Interviewer: The target is a carboxymuconolactone decarboxylase-like domain-containing protein from Limosilactobacillus fermentum, possibly just one domain of it: MRDRSFLTVTALITKGAFEQLPYHMQTAKANGITKEEIAEMITQLAFYVGWPNAWSAFNIAKEVWGD

The starting binder is a nanobody of 115 residues: QVQLVESGGALVQPGGSLRLSCAASGFTSPIVEVRWYRQAPGKEREWVAGMNFVFDVESYEDSVKGRFTISRDDARNTVYLQMNSLKPEDTAVYYCNVISLREYWGQGTQVTVSS

Predicted complex (target, then binder):
Amino acid sequence: MRDRSFLTVTALITKGAFEQLPYHMQTAKANGITKEEIAEMITQLAFYVGWPNAWSAFNIAKEVWGD
Amino acid sequence: QVQLVESGGALVQPGGSLRLSCAASGFTSPIVEVRWYRQAPGKEREWVAGMNFVFDVESYEDSVKGRFTISRDDARNTVYLQMNSLKPEDTAVYYCNVISLREYWGQGTQVTVSS
């Protein structure tokens, strides 16, 4: 459940599929992925998917896990 | 050019406190995360604490929770590690690790906890 959410979000960030990303991040949060976990995941992905995609993902994640 | 300067390492007695500093300069892109690692003699380098600047969240390794606190001073581009209730097991070289467009490492600062 959590593992599937990490995989889905990773694939969407890699593809640059940012229209679908908020929905799947909401699912990841509902499945127990924490703000700390998504922050570290995106930070690590940045070295592989490129910083423009990583920053788009950060901004979307801030909306989903925000205050 | 990027520079990371750690400071604050010292010899202290068990139960004592130290504050380590990691001063960052020369970065032209936003800092995403700052981490503290440590390496004791004969052991592998291990993660201690981290602060993600994008989400403003902190995280800690279990053995230091409640004793160590990471904080930042944006005006000085400096991250701190406040270490309280120090134990001999905390003896190590402490390294600052910064993530921006690349991964950067400091030279390390020695912390020794001994009577």

Where do they meet?

Designer: On a helical surface of the target, with the aromatic residues F47, W51, W55 and F58, the smaller A39, T43 and A61, and the charged K35, E36, E40 and K62. All three of the nanobody's CDR loops reach it. Numbering runs sequentially along each chain, without an antibody scheme. Every structure and outcome here is a computed prediction, and none comes from an experiment.

Interviewer: Each candidate faces the incumbent, the best design so far. How does the binder swap N52M, in CDR2, alter the interaction?

Designer: It is predicted to weaken it. N52 rests against the target's A39 and hydrogen-bonds to its T43. With methionine, no reliable binding pose emerges, perhaps because a greasy chain is a poor partner for the threonine hydroxyl.

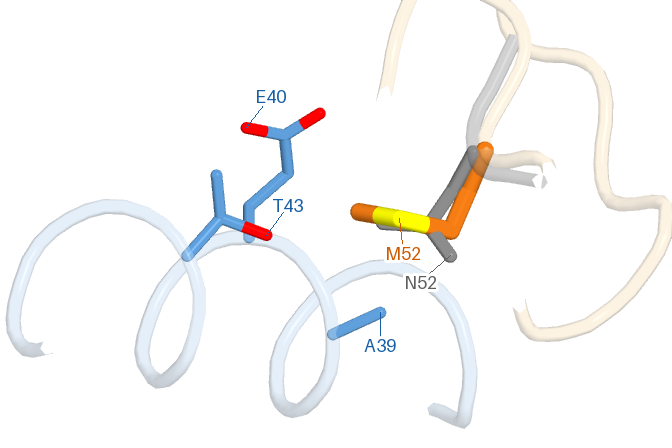
N52M near the target's A39, E40 and T43, with the old side chain gray, the new one orange and target residues blue. These views use one predicted model apiece and draw its polar contacts as dashes; only those that persist from model to model count as bonds in the text.

Interviewer: Would you keep or drop F55E, also in CDR2?

Designer: Drop it; predicted binding suffers badly. The binder's F55 lies among the target's K35, A39, F58, A61 and K62, and the glutamate version has no dependable pose. The lysines might seem to invite an acid, but the ring probably uses their hydrocarbon stems, in a spot too nonpolar to bury a charge.

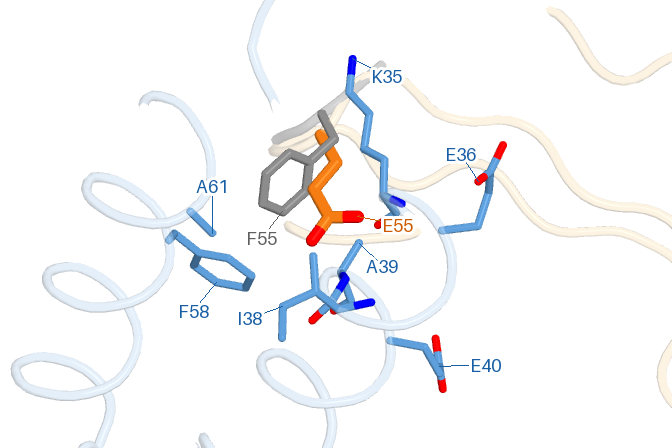
F55E laid onto the earlier design's pose, with the target's K35, E36, I38, A39, E40, F58 and A61.

Interviewer: Does N52A bind more tightly or more loosely than the incumbent?

Designer: Far more loosely, by prediction, and its placement is uncertain. Alanine's methyl group cannot replace the hydrogen bond to the target's T43 and offers less surface to A39. Since a small residue also fares poorly, excess bulk is unlikely to be the only problem here.

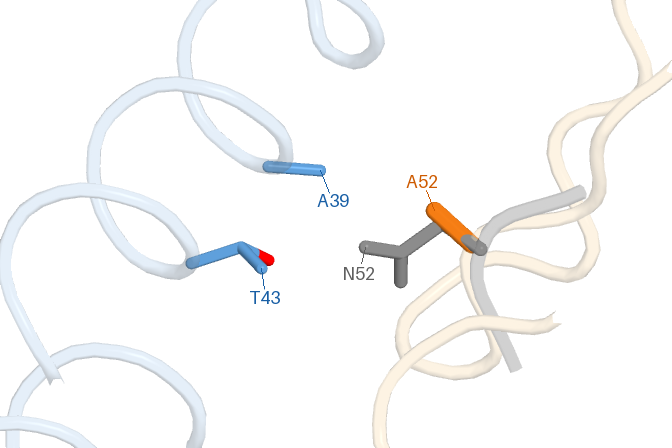
N52A beside the target's A39 and T43.

Interviewer: What is the effect of E33R, in CDR1?

Designer: Negligible, as modelled. The binder's E33 sits near the target's E40, acid beside acid, and arginine turns that into a salt bridge. It looks like a gain, and the contacts don't explain why none appears. The incumbent keeps E33.

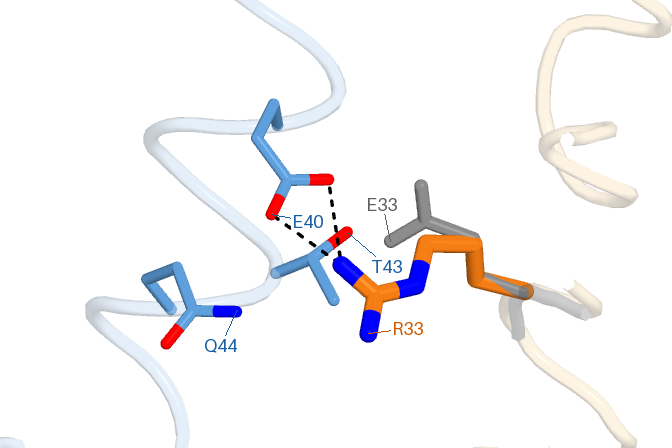
E33R with the target's E40, T43 and Q44.

Interviewer: What does P30L, in the same loop, do to the interaction?

Designer: It diminishes it in the prediction. P30 leans on the target's W55, while the leucine version cannot be placed with confidence. Proline both sits well on aromatic rings and restrains the backbone, so leucine may sacrifice loop shape despite being hydrophobic.

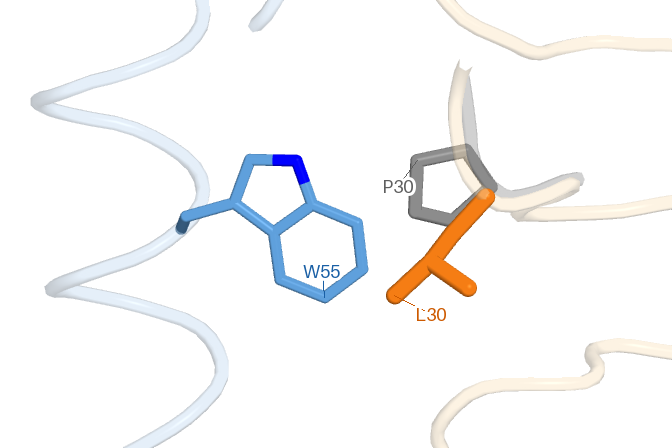
P30L next to the target's W55.

Interviewer: Keep or drop N52L?

Designer: Drop it; computed binding falls sharply, with no trustworthy pose. Leucine is close to asparagine in size and branching, but its side chain cannot hydrogen-bond to the target's T43. That points to polarity as what the position is missing.

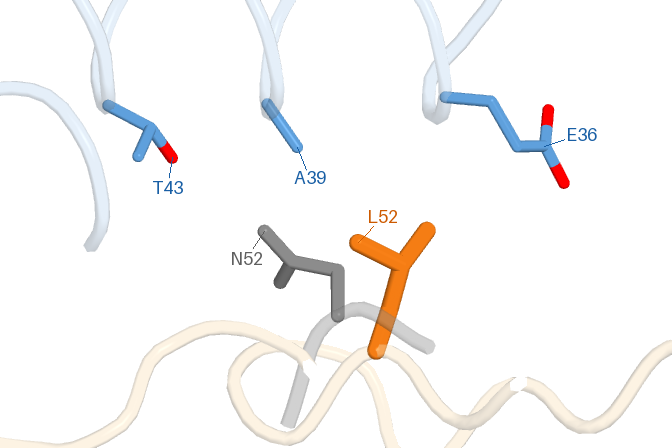
N52L with the target's E36, A39 and T43.

Interviewer: Is V57P, in CDR2, tighter or looser?

Designer: Much looser, the prediction says. The binder's V57 touches the target's K35 and E36, and with proline the complex has no convincing arrangement. Proline removes a backbone NH and restricts the chain, which could distort the stretch that carries binder residues 52 to 55.

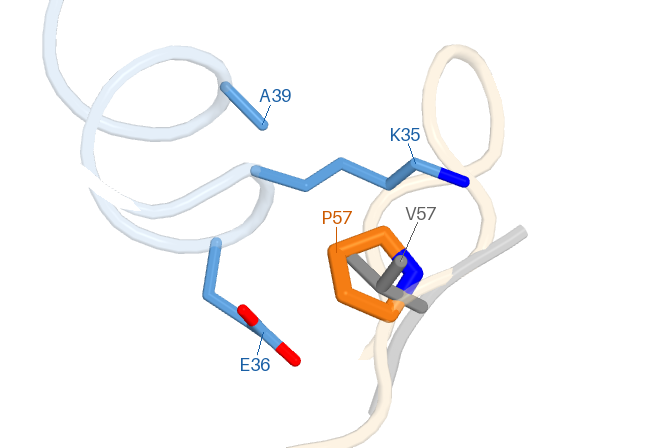
V57P laid onto the earlier design's pose, with the target's K35, E36 and A39.

Interviewer: A verdict on N52H?

Designer: Improvement, in the model. Histidine keeps the contact with the target's A39 and the hydrogen bond to T43, adds a hydrogen bond to the A39 backbone, and reaches F58. The binder's V32 loses touch with T43, apparently an affordable cost. A polar ring seems to supply the bonding that methionine, alanine and leucine lack, with extra packing besides. H52 joins the incumbent.

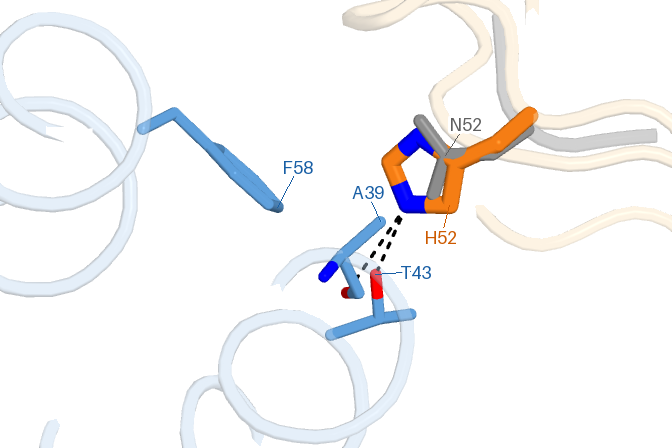
N52H with the target's A39, T43 and F58.

Interviewer: How does V54T, in CDR2, change the interaction?

Designer: It is predicted to weaken it. The binder's V54 nestles against the target's W55, F58 and K62; threonine retains the aromatic contacts but loses the lysine. The shapes are nearly identical, so the likely cost is putting a hydroxyl where a methyl met a nonpolar surface.

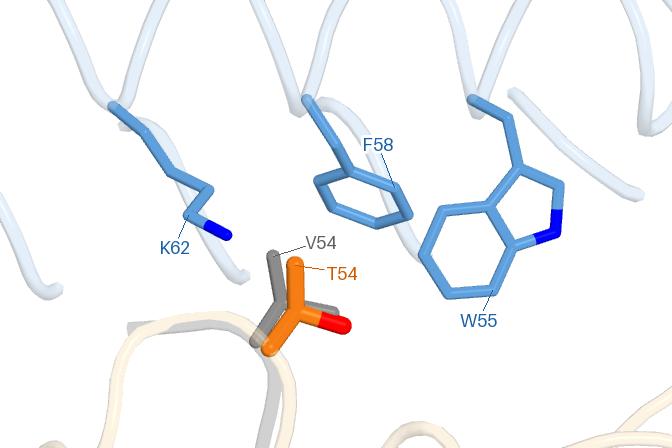
V54T with the target's W55, F58 and K62.

Interviewer: Would you keep S100L, in CDR3?

Designer: No; expected binding drops steeply. S100 only grazes the target's W51, and the leucine version yields no reliable pose. So faint a contact doesn't explain the loss. Possibly a small, polar residue helps the loop present its neighbors, I99 and L101, which both lie against W51.

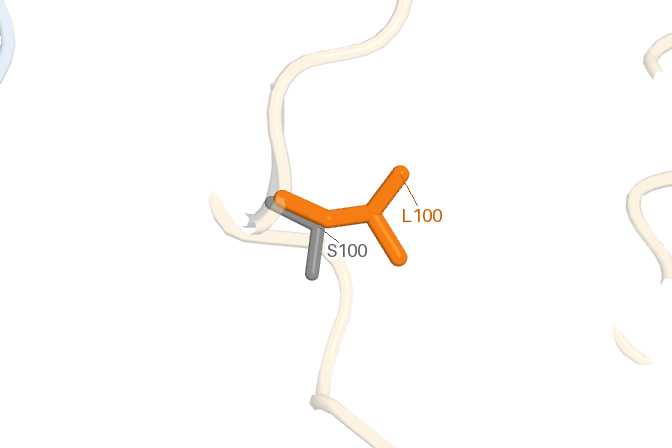
S100L, with no target residue close enough to be drawn.

Interviewer: Tighter or looser with R35I, at the edge of CDR1?

Designer: Looser, as computed. The binder's R35 forms a salt bridge with the target's E40. Isoleucine is shorter and uncharged and makes no lasting contact with the target, so losing that charge pair is the probable cause.

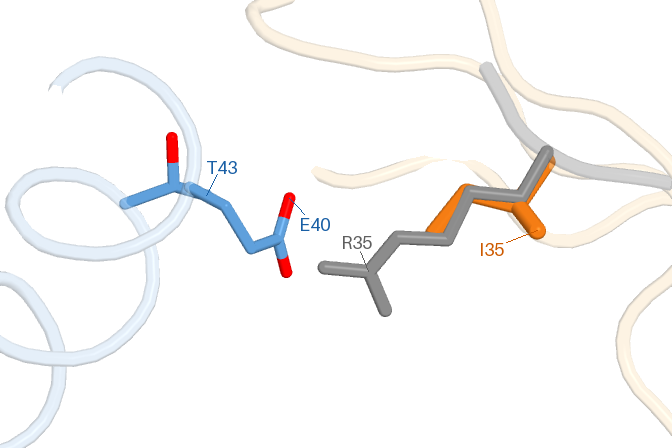
R35I with the target's E40 and T43.

Interviewer: And S100F?

Designer: Decline, and a large predicted one. Serine's light touch on the target's W51 goes, and the phenyl ring finds no consistent contact in exchange. As with leucine, hydrophobic bulk may disturb the loop, though the contacts cannot establish that.

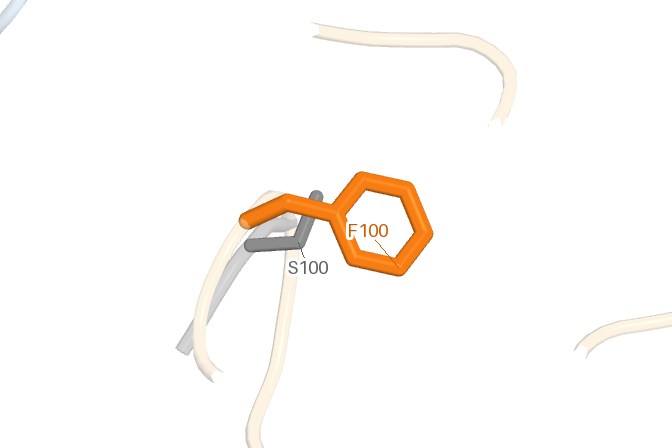
S100F, with no target residue near enough to appear.

Interviewer: How does L101I, in CDR3, affect the interaction?

Designer: It leaves the predicted interaction about the same. Both residues rest on the target's W51 and hydrogen-bond to it through the binder's backbone. Moving a methyl branch evidently disturbs neither feature and adds nothing, so L101 stays.

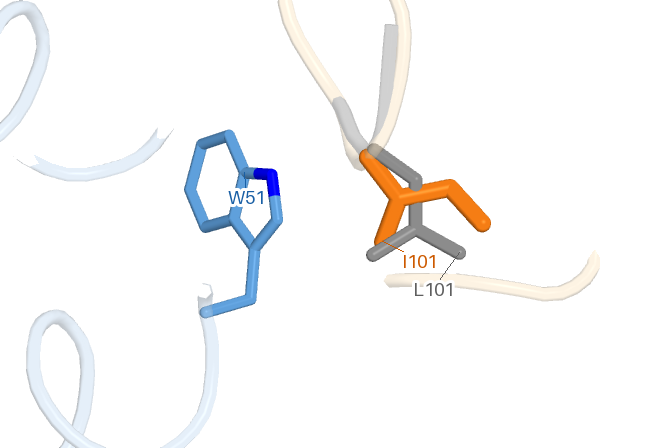
L101I against the target's W51.

Interviewer: Keep or drop F55M?

Designer: Keep it; modelled binding improves. Methionine preserves the ring's contacts with the target's K35, A39, F58, A61 and K62, and a backbone hydrogen bond to K35 appears. Meanwhile the binder's V54 loses the target's K62, and V57 loses K35. A flexible chain may let the loop settle differently while staying nonpolar, unlike glutamate. The incumbent now carries N52H/F55M.

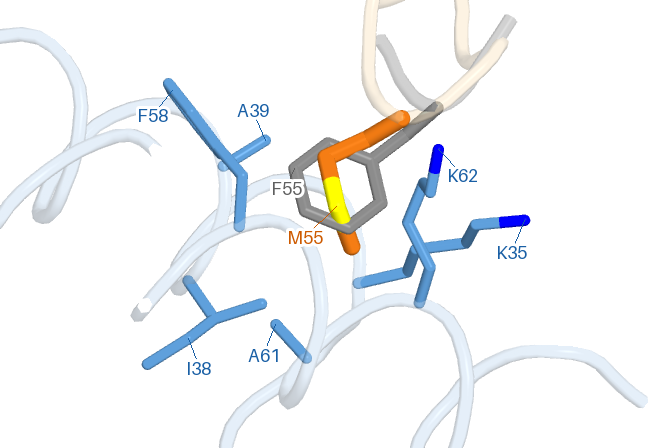
F55M with the target's K35, I38, A39, F58, A61 and K62.

Interviewer: Does V54Y bind more tightly or more loosely than that?

Designer: Far more loosely, by prediction. Like valine, tyrosine contacts the target's W55 and F58, and it adds a hydrogen bond to N59. The binder's V32 also gains the target's W55, and V57 regains K35. But H52 loses its hydrogen bond to the target's A39 backbone. The large ring may shift the loop out of its preferred seat, so added contacts need not mean a better fit.

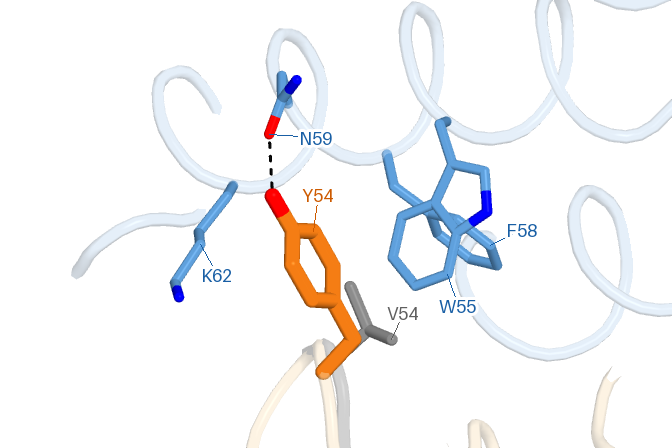
V54Y with the target's W55, F58, N59 and K62.

Interviewer: Your a verdict on R35Q?

Designer: Decline, according to the model. Glutamine only brushes the target's E40, where arginine makes a salt bridge. Polarity without the positive charge and full length appears insufficient.

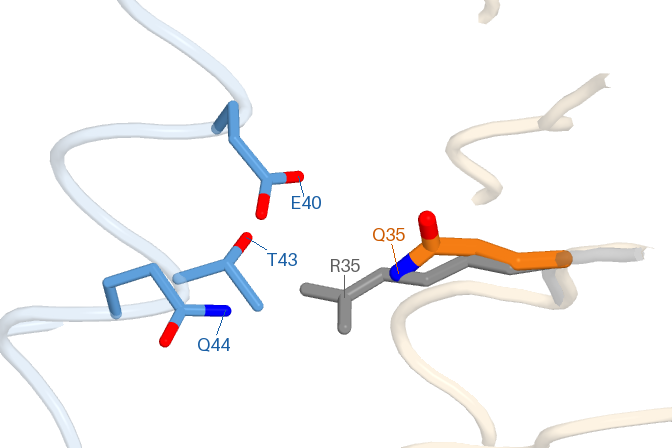
R35Q with the target's E40, T43 and Q44.

Interviewer: What does L101Y do to the interaction?

Designer: It is predicted to strengthen it. Tyrosine keeps leucine's packing and backbone hydrogen bond with the target's W51, then extends to the target's W55, both lying against it and hydrogen-bonding to it. A ring tipped with a hydroxyl plausibly spans the tryptophans in a way neither leucine nor isoleucine can. Y101 is carried forward.

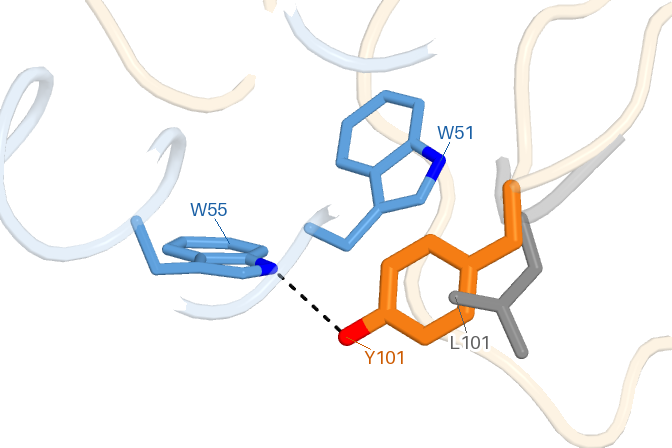
L101Y with the target's W51 and W55.

Interviewer: Would you keep or drop R35N?

Designer: Drop it; predicted binding suffers greatly. The salt bridge to the target's E40 disappears, and asparagine holds no stable contact with the target. Together with isoleucine and glutamine, this suggests a need for both reach and charge, although the contacts don't say why asparagine costs more than isoleucine.

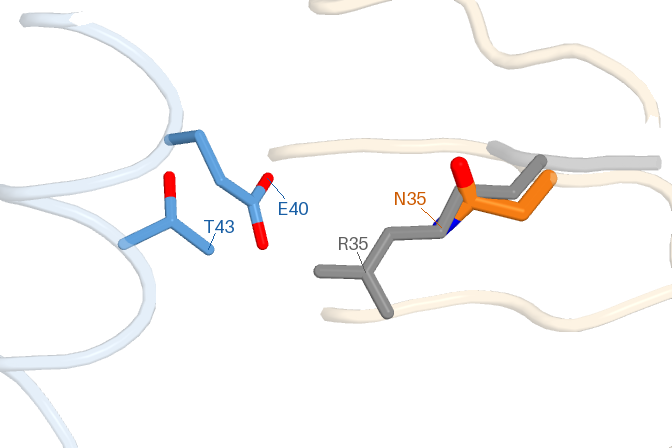
R35N with the target's E40 and T43.

Interviewer: Is V57H tighter or looser?

Designer: Looser, as modelled. Valine and histidine both sit against the target's E36, so the contacts offer no explanation. Valine favors an extended backbone, and histidine, like proline, may support the local shape less well. V57 stays.

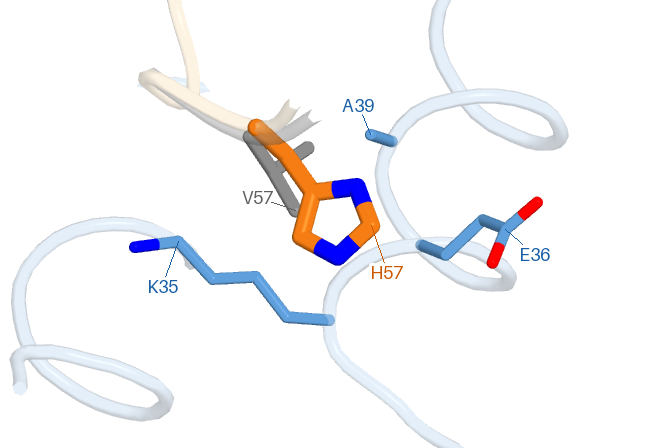
V57H with the target's K35, E36 and A39.

Interviewer: Which design comes out best overall?

Designer: The one with N52H/F55M/L101Y. It is predicted to bind far better than the starting nanobody, and its interface is modelled with confidence. Its sequence is: QVQLVESGGALVQPGGSLRLSCAASGFTSPIVEVRWYRQAPGKEREWVAGMHFVMDVESYEDSVKGRFTISRDDARNTVYLQMNSLKPEDTAVYYCNVISYREYWGQGTQVTVSS

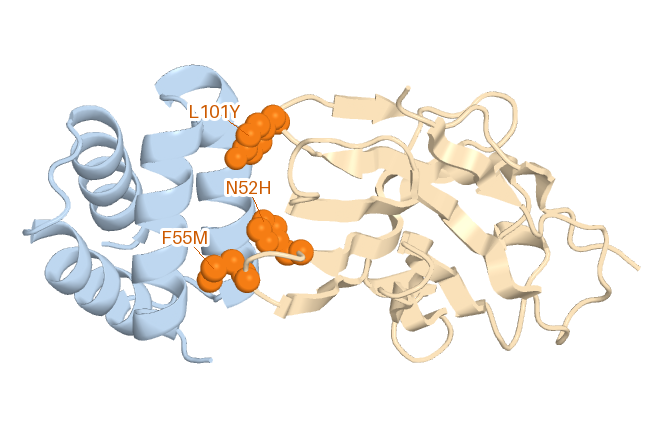
The whole final complex, with the target pale blue, the binder pale orange and the side chains that differ from the start as orange spheres.

Interviewer: What does this target want from a binder?

Designer: The predictions favor nonpolar cover for its aromatic surface, with well-placed polar anchors. In CDR2, binder position 52 does best with histidine, which hydrogen-bonds to the target's T43 and A39 backbone. Position 55 suits a flexible, nonpolar methionine between the target's K35 and K62, and positions 54 and 57 favor compact valines.

In CDR3, tyrosine at 101 spans the target's W51 and W55, while I99 covers F47 and W51. In CDR1, P30 rests on the target's W55, V32 meets W51 and F58, and arginine at 35 pairs with E40. The binder's I99 and V32 are never swapped, so their preferences remain open.

The predictions argue against nonpolar residues at binder position 52, an acid at 55, a hydroxyl or large ring at 54, proline or histidine at 57, leucine at 30, hydrophobic bulk at 100, and neutral replacements for R35. A further salt bridge to the target's E40, from position 33, brings no clear predicted benefit.